Target, a DUF2384 domain-containing protein from Pseudomonadota: MLKRAPRPTADRAKVLSQALSQVAGRLEIGPTEIGQIVGVSQPTASRLLHGSYNLKETGKEWELSTHLVRLYRSLFSLVGGDEALARGWLRSANDAFFGQRPIDVIKRIDGLLNVCDYLDTHRARV

Starting design, a 76-residue minibinder: MTREEFKERAREILDAFEEAGGEVNEEVARLLDELGEAAEEEADDETEEKILEILAAYLYFSNDELEKALEKFIND

Computed backbone of the complex, before any changes:
Amino acid sequence: MLKRAPRPTADRAKVLSQALSQVAGRLEIGPTEIGQIVGVSQPTASRLLHGSYNLKETGKEWELSTHLVRLYRSLFSLVGGDEALARGWLRSANDAFFGQRPIDVIKRIDGLLNVCDYLDTHRARV
Amino acid sequence: MTREEFKERAREILDAFEEAGGEVNEEVARLLDELGEAAEEEADDETEEKILEILAAYLYFSNDELEKALEKFIND
């Protein structure tokens, strides 16, 4: 069943910003790296993670943030809910990404999408 | 609306969620939308932030995360 989109009276930017802040905390990604991943400056990323800034619904940072949250969901499922394994996977050199660490790969827009595709494919079992 | 009144609404949602077998059915979704609307209009900043955690779980995480977020707010 498809999840229902937020109603117009709920501030979708605030909800995604909260979700991103939770993902950052769980994966231990600080403001500098969040900014590199979602395309905002470090001070803006710090405000976002502390609730002082909200993503624009139609901006590129919104799209990138959505992908990072979905990356977390796929990774969390793949490691069976073990967040320590998820953090380790992100920081371990991986042959699927030519010896690069996924945390470094996702700092590029194409890399973020590739890691998402990789995780979705490796979770896809009929 | 007071923080305690928001907690009572969260209890109603959790009860409906459990009666639905740990799933978000149409009633649970409606109650969550109403909670979010009321929080935006009437909650103080701290209460709204807790409700945003519930809504984030609903929209972006899992049913288990939603249950945990509801329980956390109710018992806060």
């Amino acid at each position: 069943m498809l999840k229902r989109a937020p109603r117009p009276t709920a501030d979708r930017a605030k909800v995604l910003s909260q979700a991103l802040s939770q993902v950052a905390g769980r994966l231990e990604i600080g403001p500098t790296e969040i900014g590199q991943i979602v395309g905002v400056s470090q001070p803006t990323a710090s405000r976002l993670l502390h609730g002082s800034y909200n993503l624009k619904e139609t901006g590129k940072e919104w799209e990138l943030s959505t992908h990072l949250v979905r990356l977390y969901r796929s990774l969390f499922s793949l490691v069976g809910g073990d967040e320590a394994l998820a953090r380790g996977w992100l920081r371990s050199a991986n042959d699927a990404f030519f010896g690069q660490r996924p945390i470094d790969v996702i700092k590029r827009i194409d890399g973020l999408l590739n890691v998402c595709d990789y995780l979705d494919t490796h979770r896809a079992r009929v | 609306m007071t923080r305690e009144e928001f907690k009572e609404r969260a209890r109603e949602i959790l009860d409906a969620f459990e009666e639905a077998g740990g799933e978000v059915n149409e009633e649970v979704a409606r109650l969550l939308d109403e909670l979010g609307e009321a929080a935006e209009e009437e909650a103080d900043d701290e209460t709204e932030e807790k409700i945003l955690e519930i809504l984030a779980a609903y929209l972006y995480f899992s049913n288990d995360e939603l249950e945990k977020a509801l329980e956390k707010f109710i018992n806060d």

The site combines a target loop (Arg7 to Ala10), the helix that follows it (through Arg26), and further helical residues including Val69 and Tyr72. The binder's third helix lies across it, with Leu52, Leu55, Ala56, Tyr60 and Phe61 covering a largely nonpolar patch around target Val15 and Ala19. On either side, binder Glu48 and Glu65 form salt bridges with target Lys14 and Arg26. All structures and outcomes here are computed predictions, plausible but not verified by experiment.

## Variant 1: positions 33 and 52

The binder's replacements are aspartate 33 to glutamate and leucine 52 to tyrosine. Asp33 grazes target Arg7, while Leu52 rests against target Lys14, Val15 and Gln18.

Predicted affinity falls relative to the starting design, which is kept. The variant has no reliable modelled placement, so contacts cannot show which replacement is responsible.

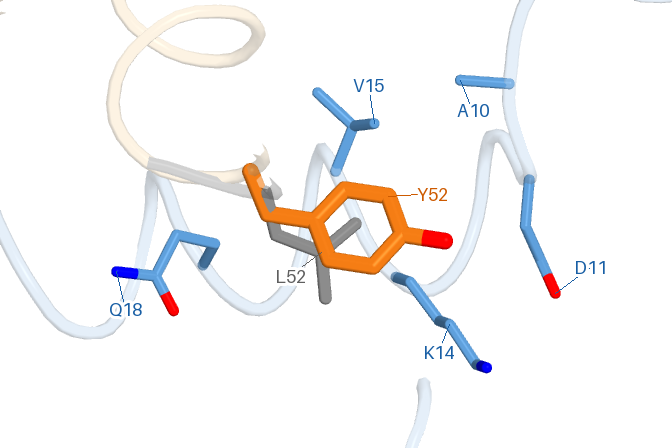
Leucine 52 to tyrosine near target Lys14, Val15 and Gln18, with the old side chain gray, the new one orange and target residues blue. The close-ups each come from a single predicted structure, whose polar contacts are dashed; the text goes by what most predictions agree on, which may be fewer bonds.

## Variant 2: positions 53 and 59

This variant changes glutamate 53 to lysine and leucine 59 to glutamine. Glu53 lies against target Gln18, and Leu59 only brushes target Pro6 and Val15.

The predicted effect on binding is favorable, and this becomes the best design so far. Lys53 keeps the Gln18 contact, while Gln59 sits against Val15 and hydrogen-bonds to target Arg7. An amide may suit this border between nonpolar and charged surface, though either replacement could contribute.

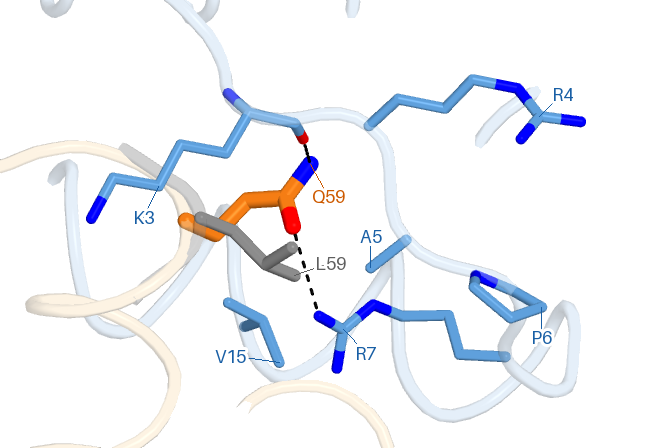
Leucine 59 to glutamine near target Pro6, Arg7 and Val15.

## Variant 3: positions 40 and 61

The replacements are glutamate 40 to tyrosine and phenylalanine 61 to tyrosine. Glu40 sits near the like-charged target Asp11, and Phe61 nestles among target Ala19, Gln22, Val23 and Tyr72.

The pair is expected to make a much weaker binder and is dropped. The model finds no dependable arrangement for the complex. A hydroxyl may fit poorly in Phe61's mostly nonpolar pocket, but the bulk at 40 could also be responsible.

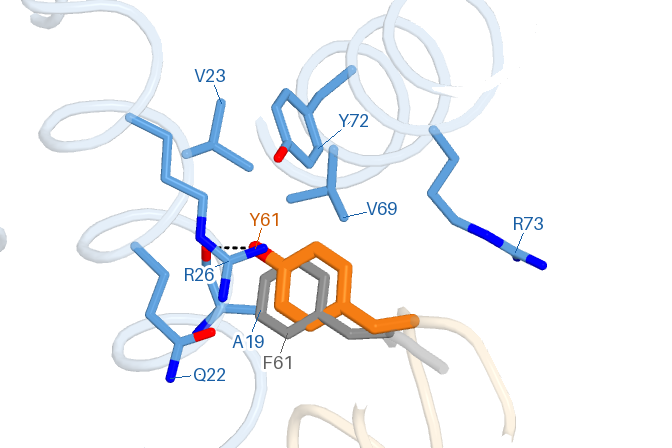
Phenylalanine 61 to tyrosine among target Ala19, Gln22, Val23 and Tyr72.

## Variant 4: position 52

Leucine 52 to tyrosine is made alone, changing the residue that covers target Lys14, Val15 and Gln18.

The prediction is sharply reduced binding, so leucine stays. Tyr52 hydrogen-bonds to target Asp11 and still touches Lys14 and Val15, but leaves Gln18. Binder Leu55 also loses Val15, suggesting that the larger ring disturbs nearby packing in this design.

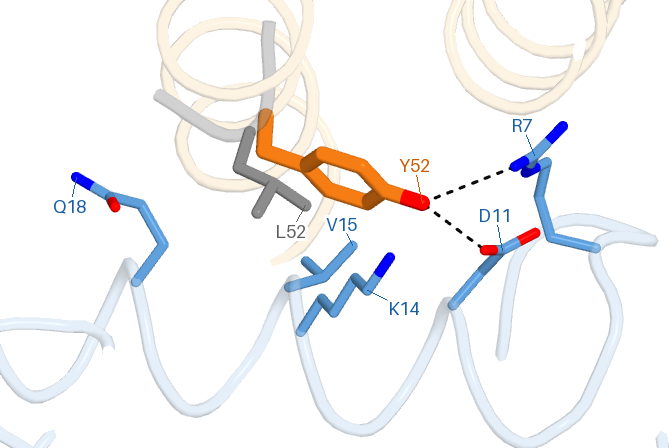
Leucine 52 to tyrosine near target Asp11, Lys14, Val15 and Gln18.

## Variant 5: position 40

Glutamate 40 to serine replaces the acid close to target Asp11.

Modelled affinity rises over the best design so far, and Ser40 is carried forward. Serine makes only slight contact with Asp11, so the gain probably comes from removing repulsion between two negative charges.

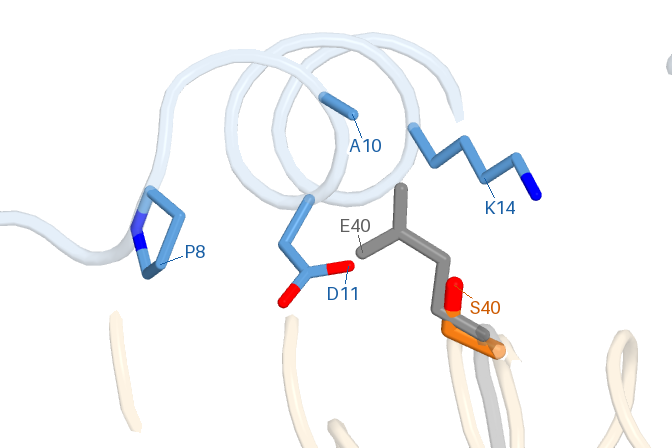
Glutamate 40 to serine beside target Asp11.

## Variant 6: positions 33 and 61

This variant combines aspartate 33 to glycine with phenylalanine 61 to lysine. Asp33 now forms a salt bridge with target Arg7, and Phe61 fills the pocket by target Val23 and Tyr72.

The computed effect on binding is strongly detrimental, and neither replacement is kept. No convincing bound position emerges. Glycine gives up the salt bridge and can loosen a helix, while lysine brings charge to a nonpolar pocket near target arginines. Either could explain the loss.

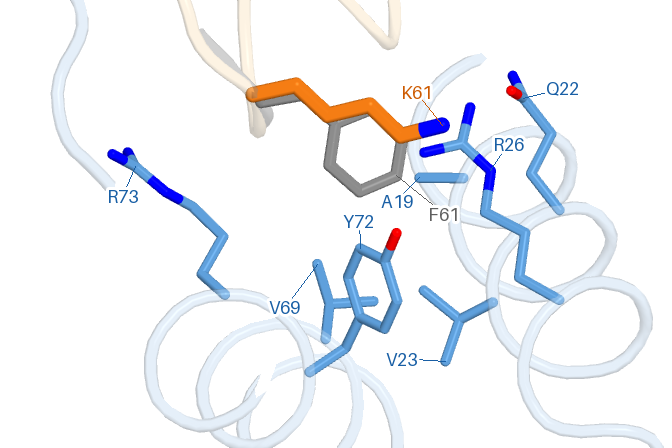
Phenylalanine 61 to lysine, overlaid on the earlier design's pose, near target Val23, Arg26 and Tyr72.

## Variant 7: positions 37 and 52

Glutamate 37 to phenylalanine accompanies leucine 52 to tyrosine. Glu37 has no consistent target contact at this stage, while Leu52 touches target Lys14, Val15 and Gln18.

These should leave a weaker binder, according to the model, and are set aside. Phe37 settles on target Pro8 and Thr9. Tyr52 trades Gln18 for target Ala10 and Asp11, hydrogen-bonding to the latter's backbone. Given variant 4, tyrosine is the likelier cause.

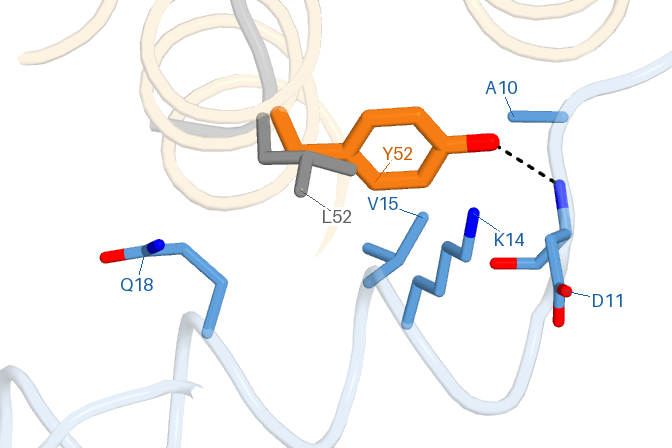
Leucine 52 to tyrosine with target Ala10, Asp11, Lys14, Val15 and Gln18.

## Variant 8: positions 52 and 56

The replacements are leucine 52 to valine and alanine 56 to arginine. Leu52 spans target Lys14, Val15 and Gln18, and Ala56 fits against target Gln18 and Ala19.

Binding is predicted to drop steeply, and both are discarded. The model cannot place the variant with confidence. Valine may be too short for leucine's contacts, or arginine too large for alanine's space.

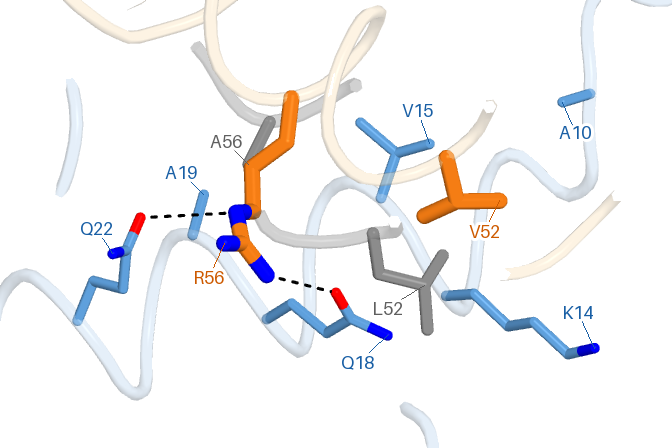
Alanine 56 to arginine and leucine 52 to valine opposite target Lys14, Val15, Gln18 and Ala19.

## Variant 9: position 52

Leucine 52 to tyrosine is made alone in the Ser40 design, where leucine still meets target Lys14, Val15 and Gln18.

Computed affinity falls, so the best design so far is unchanged. Tyr52 again leaves Gln18 and bonds to the backbone of target Asp11. Binder Glu37 gains contact with target Thr9, but binder Asp33 loses its salt bridge to target Arg7, and the exchange appears to be a net loss.

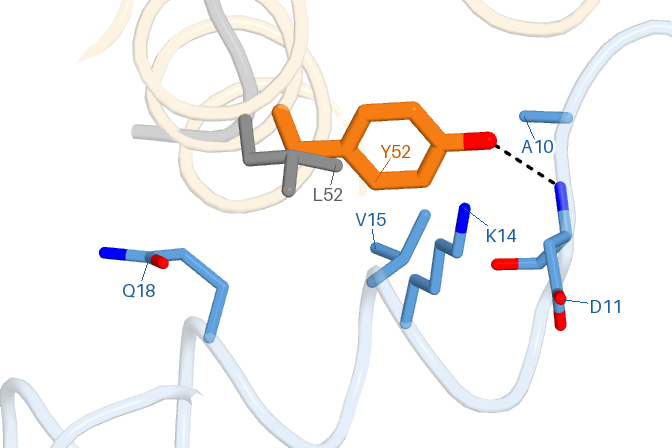
Leucine 52 to tyrosine among target Asp11, Lys14, Val15 and Gln18.

## Variant 10: positions 33 and 37

This variant pairs aspartate 33 to glutamate with glutamate 37 to phenylalanine. Asp33 is paired with target Arg7, while Glu37 has no stable partner.

The modelled effect is favorable, giving a new best design so far. The binder shifts on the target. Glu33 touches target Thr9, hydrogen-bonds to the backbone of Ala10 and forms a salt bridge with Arg12, while Phe37 covers target Pro8 and Thr9. The longer acid and the ring plausibly grip the loop together, though their shares are not separated.

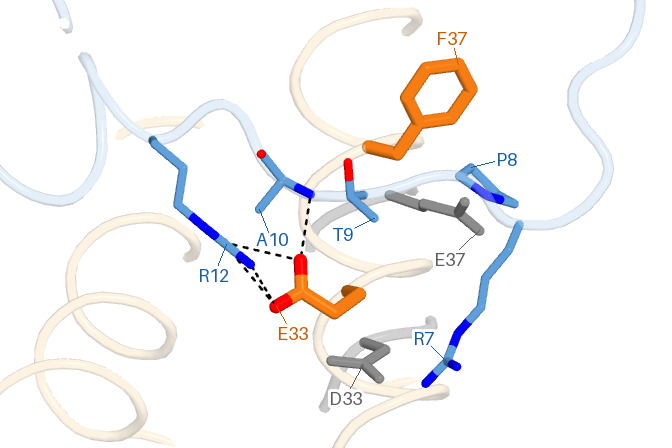
Aspartate 33 to glutamate and glutamate 37 to phenylalanine by target Pro8, Thr9, Ala10 and Arg12.

## Variant 11: positions 34 and 49

The replacements are glutamate 34 to leucine and glutamate 49 to tyrosine. The two acids lightly touch target Pro8 and Gln18, respectively.

The result is expected to be a far weaker binder and is not kept. Leu34 makes no lasting contact, and Tyr49 only skims Gln18. Binder Glu33 loses target Thr9 and Ala10, so the cost may be an indirect loosening at the loop.

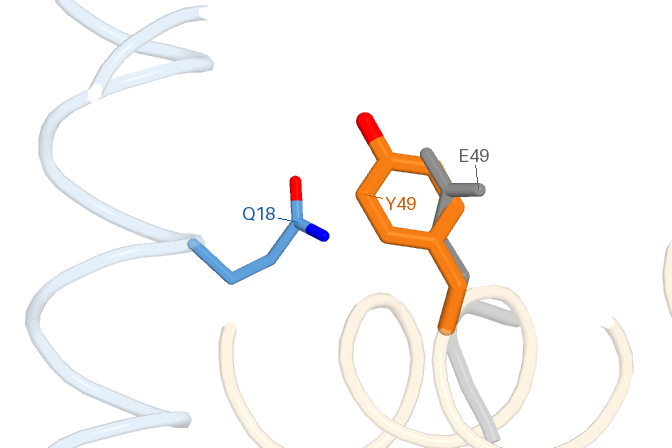
Glutamate 49 to tyrosine beside target Gln18.

## Variant 12: positions 53 and 56

Lysine 53 to threonine comes with alanine 56 to methionine. Both original residues touch target Gln18, and Ala56 also meets target Ala19.

The prediction is greatly reduced binding, so both are dropped. Thr53 hydrogen-bonds to Gln18 and Met56 extends to target Gln22, but binder Phe61 loses Ala19 and Gln22. Methionine may be crowding out its aromatic neighbour.

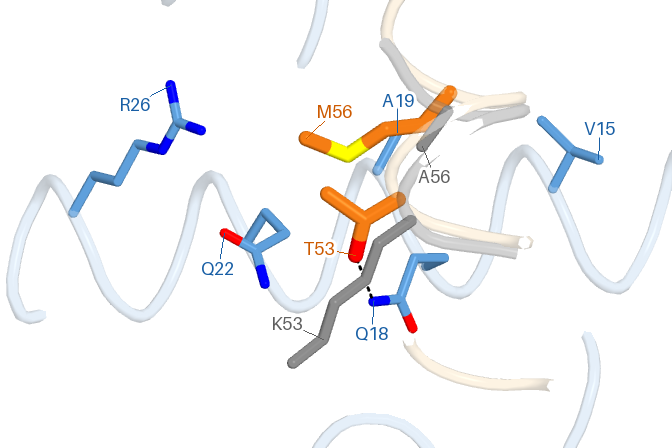
Alanine 56 to methionine and lysine 53 to threonine near target Gln18, Ala19 and Gln22.

## Variant 13: position 52

Leucine 52 to tyrosine is made in the design carrying Glu33 and Phe37. Leucine's target partners remain Lys14, Val15 and Gln18.

Predicted affinity stays about level, and Leu52 is retained. Tyr52 makes the same contacts as in variant 7. Binder Glu48 gains packing against target Lys14, and binder Gln59 gains a hydrogen bond to target Arg12. These may offset tyrosine's cost in the shifted pose.

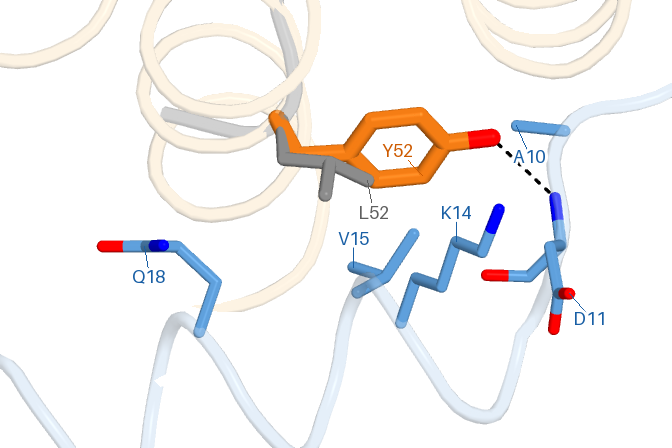
Leucine 52 to tyrosine facing target Ala10, Asp11, Lys14, Val15 and Gln18.

## Variant 14: positions 33 and 49

The replacements are glutamate 33 to tryptophan and glutamate 49 to tyrosine. Glu33 engages target Thr9, Ala10 and Arg12, while Glu49 grazes target Gln18.

The predicted effect is severely detrimental, and neither is carried forward. The bound arrangement becomes uncertain. Tryptophan cannot form the Arg12 salt bridge, but Tyr49 also appears in variant 11 and may share responsibility.

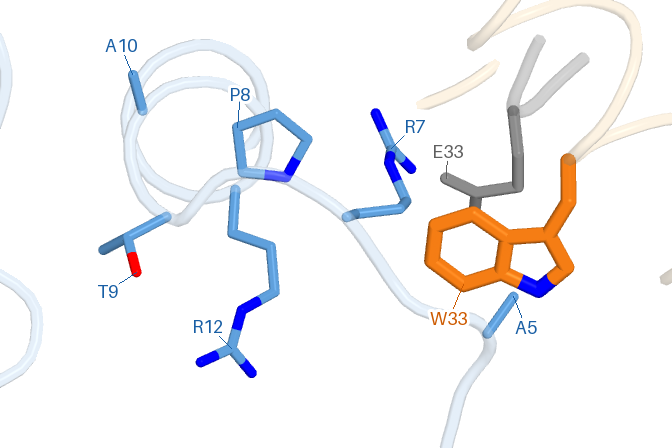
Glutamate 33 to tryptophan near target Thr9, Ala10 and Arg12.

## Variant 15: position 49

Glutamate 49 to methionine alters a residue in marginal contact with target Gln18.

The model suggests a roughly equally good binder, and Glu49 stays. Methionine touches Gln18 just as lightly, so this position probably contributes little directly.

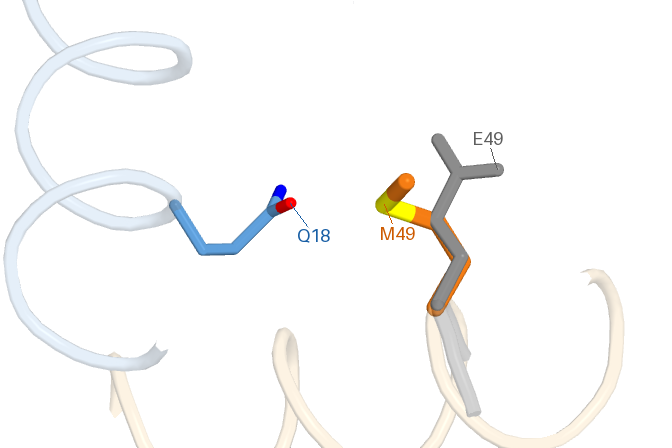
Glutamate 49 to methionine next to target Gln18.

## Variant 16: position 59

Glutamine 59 to leucine restores the starting residue. In the current pose, Gln59 lies against target Val15.

Predicted binding is much reduced, with no trustworthy placement, so glutamine stays. This single replacement supports a role for Gln59 in variant 2's gain. Its Val15 contact alone does not explain the preference, though a polar tip may suit the nearby target arginines.

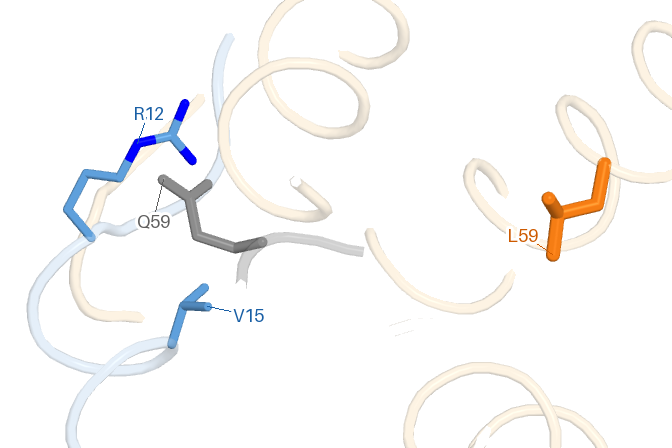
Glutamine 59 to leucine, overlaid on the earlier design's pose, near target Arg12 and Val15.

## The resulting design

The best design overall is variant 10: MTREEFKERAREILDAFEEAGGEVNEEVARLLEELGFAASEEADDETEEKILKILAAYQYFSNDELEKALEKFIND

It carries Glu33, Phe37, Ser40, Lys53 and Gln59. It is predicted to bind far better than the starting design, with a confidently modelled interface.

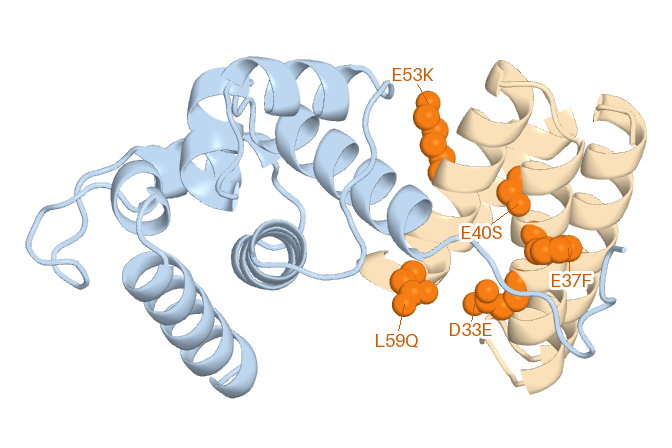
The whole final complex, with the target pale blue, the binder pale orange and side chains that differ from the start as orange spheres.

## What the target wants

The predictions favor a closely fitted core over the target's Val15 and Ala19, made of binder Leu52, Leu55, a small Ala56, and aromatic Tyr60 and Phe61. Beside it, they favor glutamine over leucine at 59, with Lys53 resting against target Gln18.

Around that core, the favored design pairs binder Glu33, Glu48 and Glu65 with target Arg12, Lys14 and Arg26, and lays Phe37 over the loop's Pro8 and Thr9. Position 40, beside target Asp11, does better with a small neutral residue than with an acid.

The predictions argue against tyrosine at 52, which at best breaks even despite its added hydrogen bond. Bulk at 56, more polar residues at 61, loss of the acid at 33 and tyrosine at 49 also look unfavorable, although each appears only alongside another replacement.